A phenylalanine on a β-strand near the N-terminus of this bacterial cupin stands out in a site otherwise rich in small polar and charged residues. The binder designed against it was a 119-residue nanobody (VHH).

Target sequence: MDATSTIFEDNDRVRVTEWRFEPGEETGWHRHELDYTVVPISTGTLTIVDRSGTETLNHMSDGIPYFRYAGAEHNVINRSDSELAFIEIEII

Starting nanobody: QVQLAETGGGLVQPGGARTLSCAASESDLRRYKVGWYRQAPGKPRELVAEITPLGSTTYGDSLKGRFTISRDNAANTVNLQMNNLAPEDTALYYCNARLYRNFEGYDYWGQGTQVTVSS

The predicted pose of the binder on its target:
Amino acid sequence: MDATSTIFEDNDRVRVTEWRFEPGEETGWHRHELDYTVVPISTGTLTIVDRSGTETLNHMSDGIPYFRYAGAEHNVINRSDSELAFIEIEII
Amino acid sequence: QVQLAETGGGLVQPGGARTLSCAASESDLRRYKVGWYRQAPGKPRELVAEITPLGSTTYGDSLKGRFTISRDNAANTVNLQMNNLAPEDTALYYCNARLYRNFEGYDYWGQGTQVTVSS
């Protein structure tokens, strides 16, 4: 089941997307072509699966943002029992 | 799914002002790009103004400065303030709410409210 993405802004400076994951939902495989900041709007743990199949845990705290450089290619999965969500701000 | 209601239209004298309001009853407009469009008889529909969830605005040609779009999140409305109205502003004004979800665009339109500027 695919997570729900909603675009809030897409201009020549930024792209701002909300991602919402019901339990079991995932982004699907994707590569980040842009640097980005994530602002969690829930607290919980997402599972990140890379190309080799290695899984790591990404712990989000509501309102505590983090930054990532472009280049990651992975799938992001909600294996918890709760809805998880974050805002993704891509820098163009 | 999104039901939009426009209010505030009517007859106005040249040079006058009017505020249009677009309300939604079952949807949170903060999540939508909301636009005001207008259509005069025999002319294509045109963008008047739009505002994104983040508050970025775009105006139709030559309308910035006279027309102002804004959100009222407490009232769940998007308003269009129109100043210095002229007969050429006479049109049916429509509210549009747009959501880009899962790589698809969804559009919802109101019924429109008539603004008539007397000559």

Every structure and outcome here was computed, and none was checked by experiment. Residues are numbered sequentially along each chain, without an antibody numbering scheme.

In the starting model, the binder's CDR1 and CDR2 gathered around the target's Phe8, while CDR3 ran alongside target residues Thr4 to Ile7. Each round made replacements in the current lead, the best design up to that point, and was judged against it.

## Round 1: position 53

The replacement p.Pro53Gly gave a large predicted loss. The binder's Pro53, in CDR2, had rested against the target's Phe8, and the variant could not be placed reliably. Glycine removes a nonpolar ring and frees the backbone, and either change may have mattered.

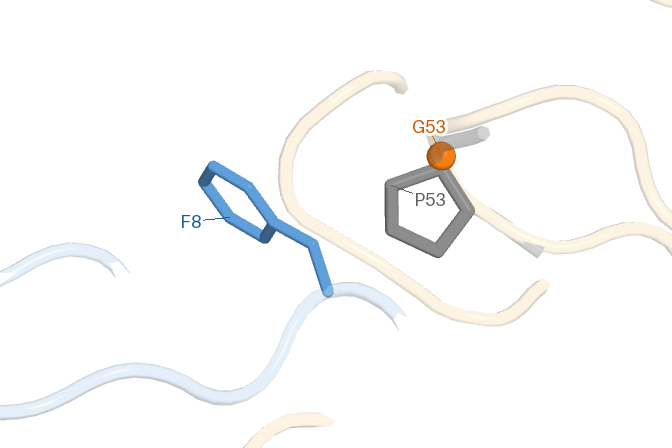
p.Pro53Gly overlaid on the earlier pose near target Phe8, with the old side chain gray, the new one orange and target residues blue. Dashes in these pictures mark polar contacts in a single prediction; the text counts only contacts that most of the models share.

## Round 2: position 101

In CDR3, p.Arg101Asp brought a steep predicted loss. The binder's Arg101 had lain against the target's Thr4, but no dependable pose emerged with aspartate. Its short, acidic side chain perhaps offered too little reach and sat poorly near a site already carrying several acids.

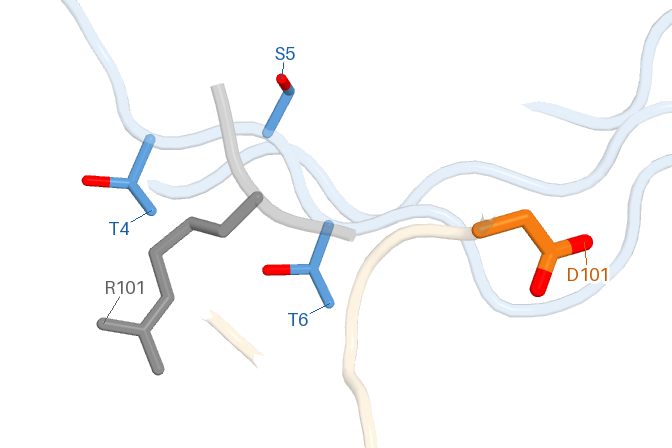
p.Arg101Asp overlaid on the earlier pose, with target Thr4, Ser5 and Thr6.

## Round 3: position 53

A large predicted loss followed p.Pro53Leu. Proline's contact with target Phe8 gave way to an uncertain pose. Leucine is also nonpolar, which suggests that proline's compact shape or backbone restraint counted for more than hydrophobicity alone.

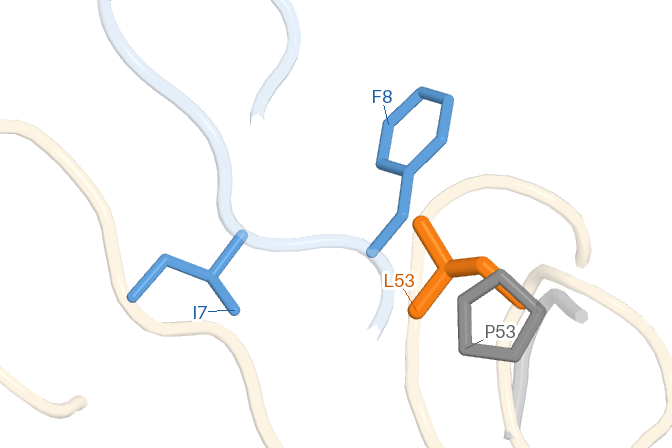
p.Pro53Leu beside target Ile7 and Phe8.

## Round 4: positions 31 and 52

Together, p.Arg31Phe/p.Thr52Ser produced a heavy predicted loss. The binder's Arg31, in CDR1, had touched target Phe8 and formed a salt bridge with Glu18, though close to the like-charged Arg20. Its Thr52, in CDR2, had leaned on target Glu9 and hydrogen-bonded to it. Phenylalanine cannot form a salt bridge and serine lacks threonine's methyl group, but the unresolved pose did not show which mattered.

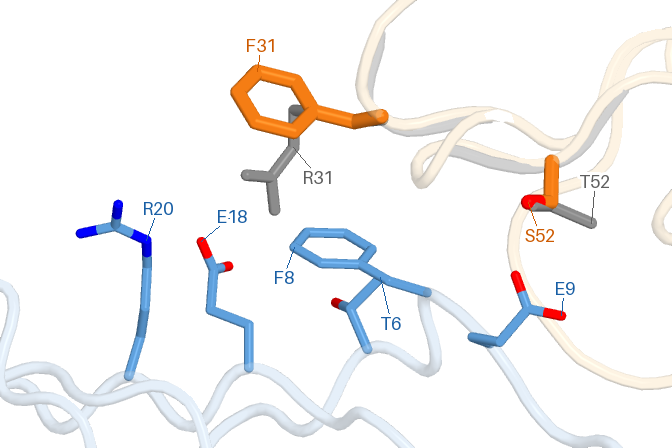
p.Arg31Phe/p.Thr52Ser overlaid on the earlier pose, with target Thr6, Phe8, Glu9, Glu18 and Arg20.

## Round 5: positions 31, 54 and 102

For p.Arg31Met/p.Leu54Glu/p.Asn102Asp, the predicted loss was large. The binder's Leu54 had nestled against target Phe8, Glu9 and Val16, and its Asn102 had made two kinds of hydrogen bond to the backbone of target Ser5, one from its own backbone. No firm pose remained. Glutamate near Glu9 could be repelled, aspartate loses asparagine's side-chain donor and methionine gives up the salt bridge, so blame could not be assigned.

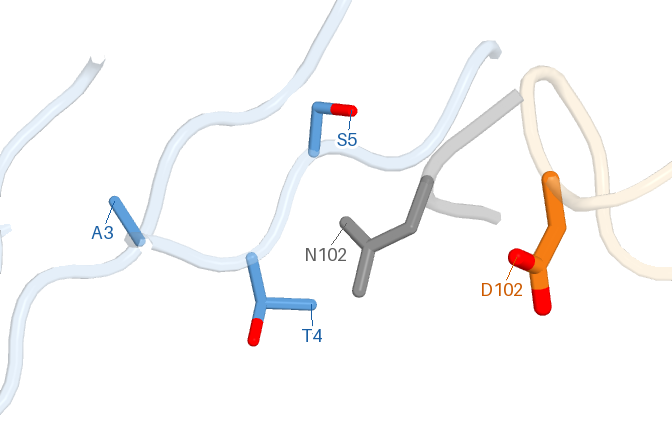
p.Asn102Asp overlaid on the earlier pose, with target Ala3, Thr4 and Ser5.

## Round 6: position 53

The replacement p.Pro53Met gave a clear predicted loss, though a smaller one than glycine or leucine. Again the contact with target Phe8 was exchanged for an unreliable pose. Flexible methionine may have been easier to accommodate than leucine, while still lacking proline's restraint.

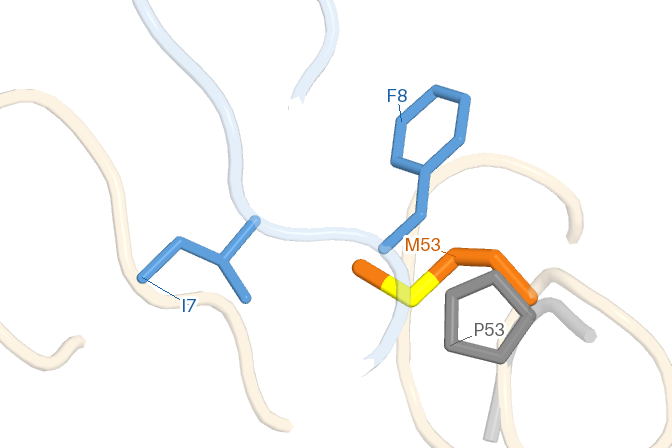
p.Pro53Met beside target Ile7 and Phe8.

## Round 7: positions 31 and 100

With p.Arg31Tyr/p.Tyr100Glu came a severe predicted loss. The binder's Tyr100, in CDR3, had lain against target Ile7 and shared a backbone hydrogen bond with it. The variant found no convincing placement. Glutamate is a poor partner for isoleucine and might be repelled by target Asp10, but Arg31's salt bridge was removed at the same time.

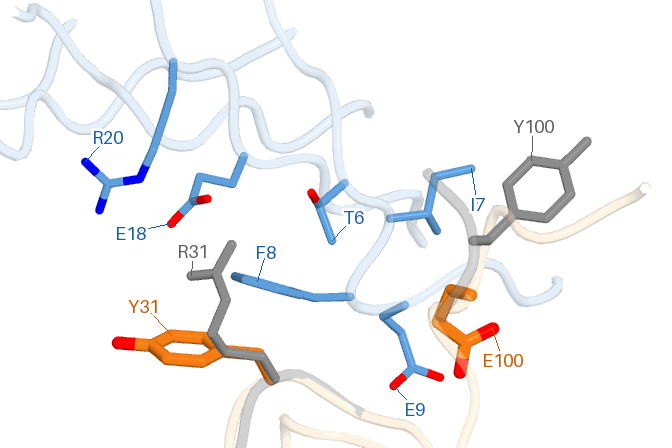
p.Arg31Tyr/p.Tyr100Glu overlaid on the earlier pose, with target Thr6, Ile7, Phe8, Glu9, Glu18 and Arg20.

## Round 8: position 101

The predicted loss from p.Arg101Gly was large. No side chain was left to meet target Thr4, and the pose became uncertain. Taken with the aspartate result, this suggested that the position needed some side-chain length.

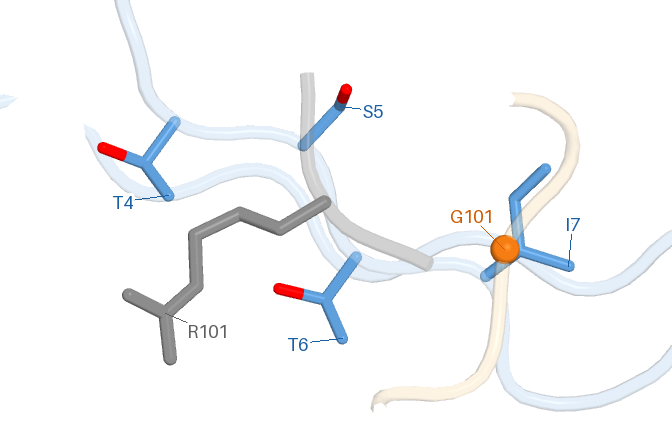
p.Arg101Gly overlaid on the earlier pose, with target Thr4, Ser5, Thr6 and Ile7.

## Round 9: positions 53 and 54

The CDR2 pair p.Pro53Tyr/p.Leu54Gly led to a major predicted loss. Both original residues had touched target Phe8, with Leu54 also reaching Glu9 and Val16, and the variant had no trustworthy pose. Tyrosine may have crowded the spot while glycine left a gap beside it, although their effects were not separated.

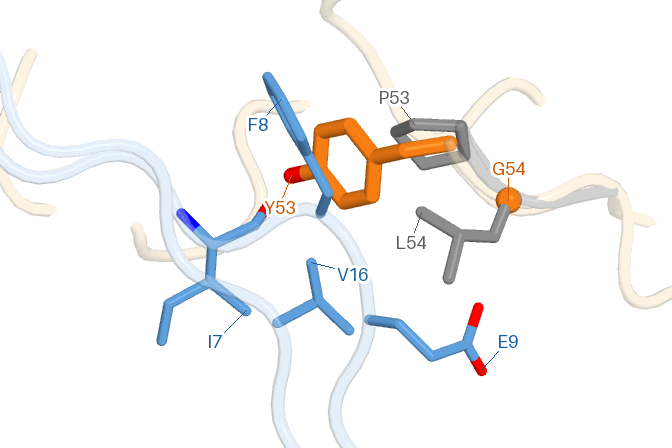
p.Pro53Tyr/p.Leu54Gly overlaid on the earlier pose, with target Ile7, Phe8, Glu9 and Val16.

## Round 10: positions 100 and 101

The CDR3 pair p.Tyr100Leu/p.Arg101Gln gave a clear predicted gain. The binder's Leu100 kept both the backbone hydrogen bond and the packing with target Ile7, so an aromatic ring was dispensable there. Gln101 still met target Thr4 and added a hydrogen bond to Thr6. An amide suits a threonine hydroxyl, making that bond a plausible contributor, but neither replacement was tested alone. This variant became the current lead.

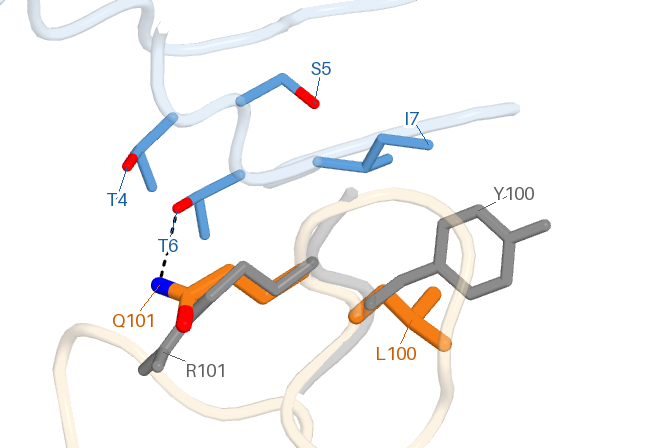
p.Tyr100Leu/p.Arg101Gln with target Thr4, Ser5, Thr6 and Ile7.

## Round 11: positions 31 and 100

Combining p.Arg31Leu/p.Leu100Arg caused a large predicted loss. In the current lead, Arg31 had bridged to target Glu18 near Arg20, and Leu100 had held target Ile7. The variant moved a positive charge from CDR1 to CDR3 and could not be positioned with confidence, leaving the cause unclear.

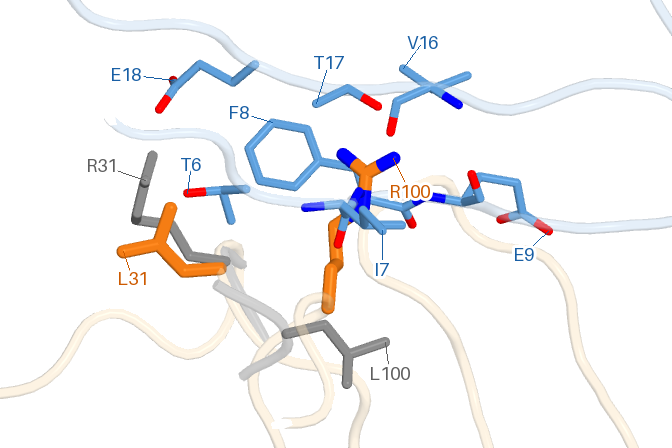
p.Arg31Leu/p.Leu100Arg overlaid on the earlier pose, with target Thr6, Ile7, Phe8, Glu9, Val16, Thr17 and Glu18.

## Round 12: positions 31, 100 and 105

A clear predicted gain came from p.Arg31Leu/p.Leu100Arg/p.Gly105Glu. The binder's Leu31 now rested on target Thr6 and Phe8, while its neighbour Arg30 took over the salt bridge to Glu18, along with the proximity to Arg20. Arg100 preserved the backbone bond and packing at target Ile7 and also reached Asp10, forming a salt bridge. Arginine's long stem and charged tip suit such a pairing of nonpolar and acidic partners.

Only Glu105 distinguished this variant from the previous one, so it made the difference in this background. Yet this CDR3 position had no stable target contact as either glycine or glutamate, and the contacts did not explain its effect. It may have influenced loop shape or charge balance. All three replacements were carried forward.

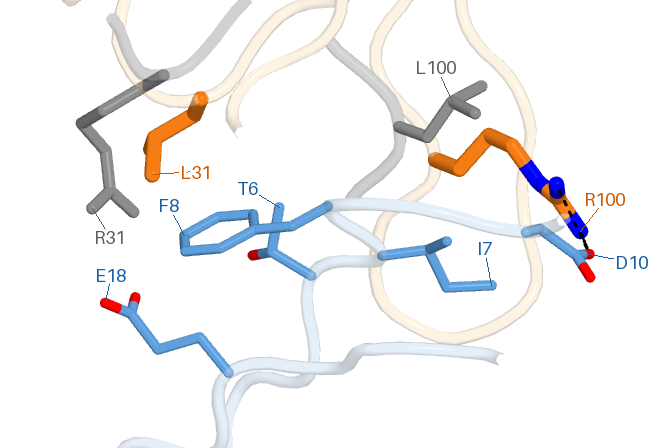
p.Arg31Leu/p.Leu100Arg with target Thr6, Ile7, Phe8, Asp10 and Glu18.

## Round 13: position 99

The replacement p.Leu99Val resulted in a large predicted loss. The binder's Leu99 had only grazed target Thr6, yet valine left the pose in doubt. So light a contact hardly explained the result, and the shorter, β-branched side chain may instead have disturbed CDR3 itself.

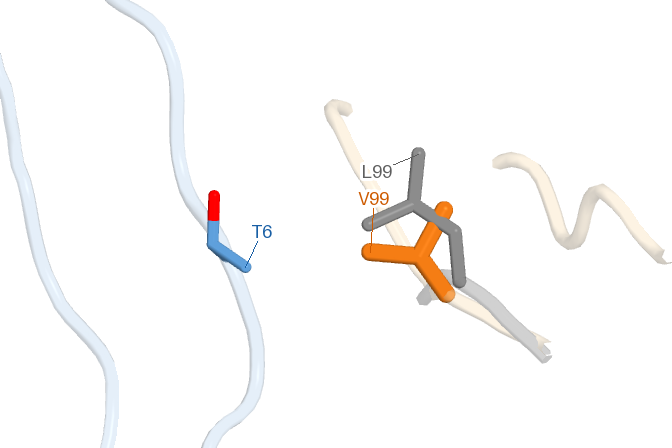
p.Leu99Val beside target Thr6.

## Round 14: positions 52 and 99

A sharp predicted loss accompanied p.Thr52Val/p.Leu99Arg. Valine lacks the hydroxyl suited to Thr52's hydrogen bond with target Glu9, and arginine put a charge where Leu99 had brushed target Thr6. No reliable pose was obtained, and either replacement could have been responsible.

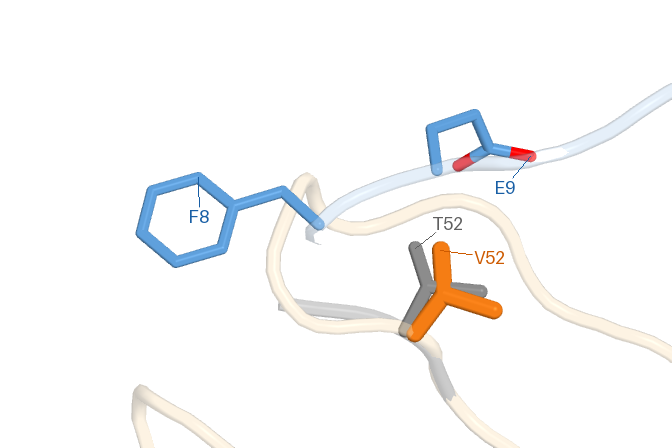
p.Thr52Val overlaid on the earlier pose, with target Phe8 and Glu9.

## Round 15: position 54

On its own, p.Leu54Ile delivered a clear predicted gain. Isoleucine met the same target residues as leucine, namely Phe8, Glu9 and Val16, while the binder's Leu31 lost its contact with target Thr6. No new partner accounted for the gain, though the different branching may have fitted the patch more closely. This variant became the current lead.

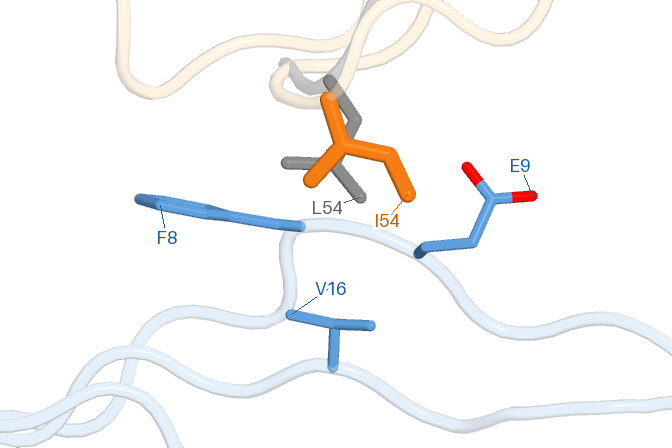
p.Leu54Ile with target Phe8, Glu9 and Val16.

## Round 16: positions 52 and 53

For p.Thr52Arg/p.Pro53Gly, the outcome was a large predicted loss. Thr52 had been bonded to target Glu9 and Pro53 had touched Phe8, but the variant's placement was uncertain. Arginine could in principle pair with Glu9, yet it did not offset a glycine that had already been costly alone in round 1.

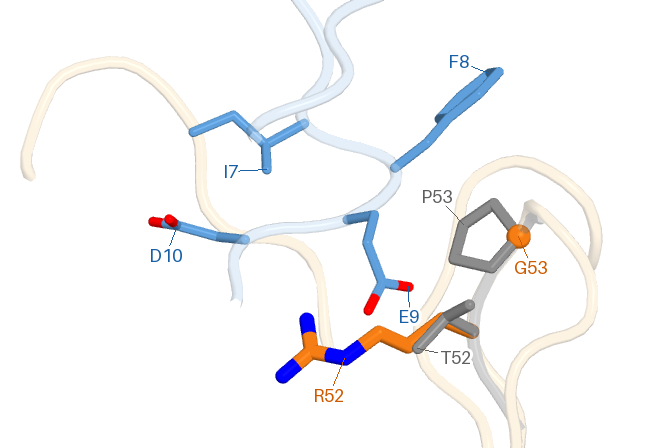
p.Thr52Arg/p.Pro53Gly overlaid on the earlier pose, with target Ile7, Phe8, Glu9 and Asp10.

## The resulting design

The best design overall came from round 15 and carried p.Arg31Leu/p.Leu54Ile/p.Tyr100Arg/p.Arg101Gln/p.Gly105Glu. It showed a large predicted gain over the start, with a confidently modelled interface.

Final nanobody: QVQLAETGGGLVQPGGARTLSCAASESDLRLYKVGWYRQAPGKPRELVAEITPIGSTTYGDSLKGRFTISRDNAANTVNLQMNNLAPEDTALYYCNARLRQNFEEYDYWGQGTQVTVSS

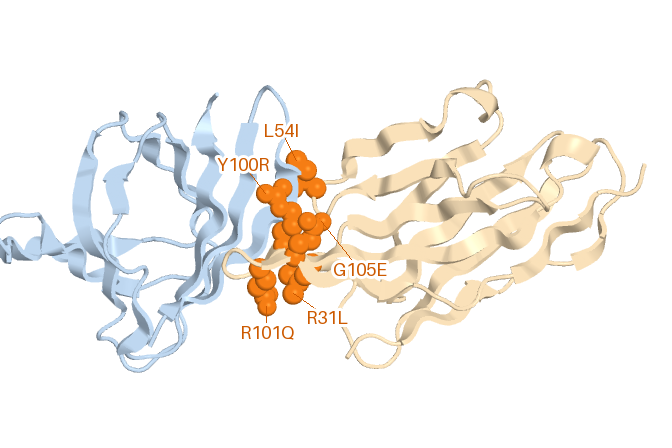
The whole final complex, with the target pale blue, the binder pale orange and side chains that differ from the start as orange spheres.

## What this target wants

The predictions favored nonpolar cover for the target's Phe8, supplied by the binder's Leu31, Pro53 and Ile54, the last also reaching Val16. Around that centre, they favored a partner for each acid: the hydroxyls of binder Thr52 and Ser56 for Glu9, Arg100 for Asp10, and Arg30 for Glu18, despite the nearby target Arg20.

Along the strand, the preferred models kept backbone hydrogen bonds from binder positions 100 and 102 to target Ile7 and Ser5, with Asn102 bonding further to Ser5 and touching Thr4. Position 101 appeared to need a fairly long side chain, with glutamine serving both target Thr4 and Thr6. Leu31 and Arg100 were favored only alongside Glu105, so the three are best kept together.

The predictions argued against replacing Pro53, putting glycine or aspartate at 101, or shortening Leu99 to valine. Changes at 52, aromatics at 31, glycine at 54 and acids at 54, 100 or 102 appeared only in losing combinations, so the case against each is weaker.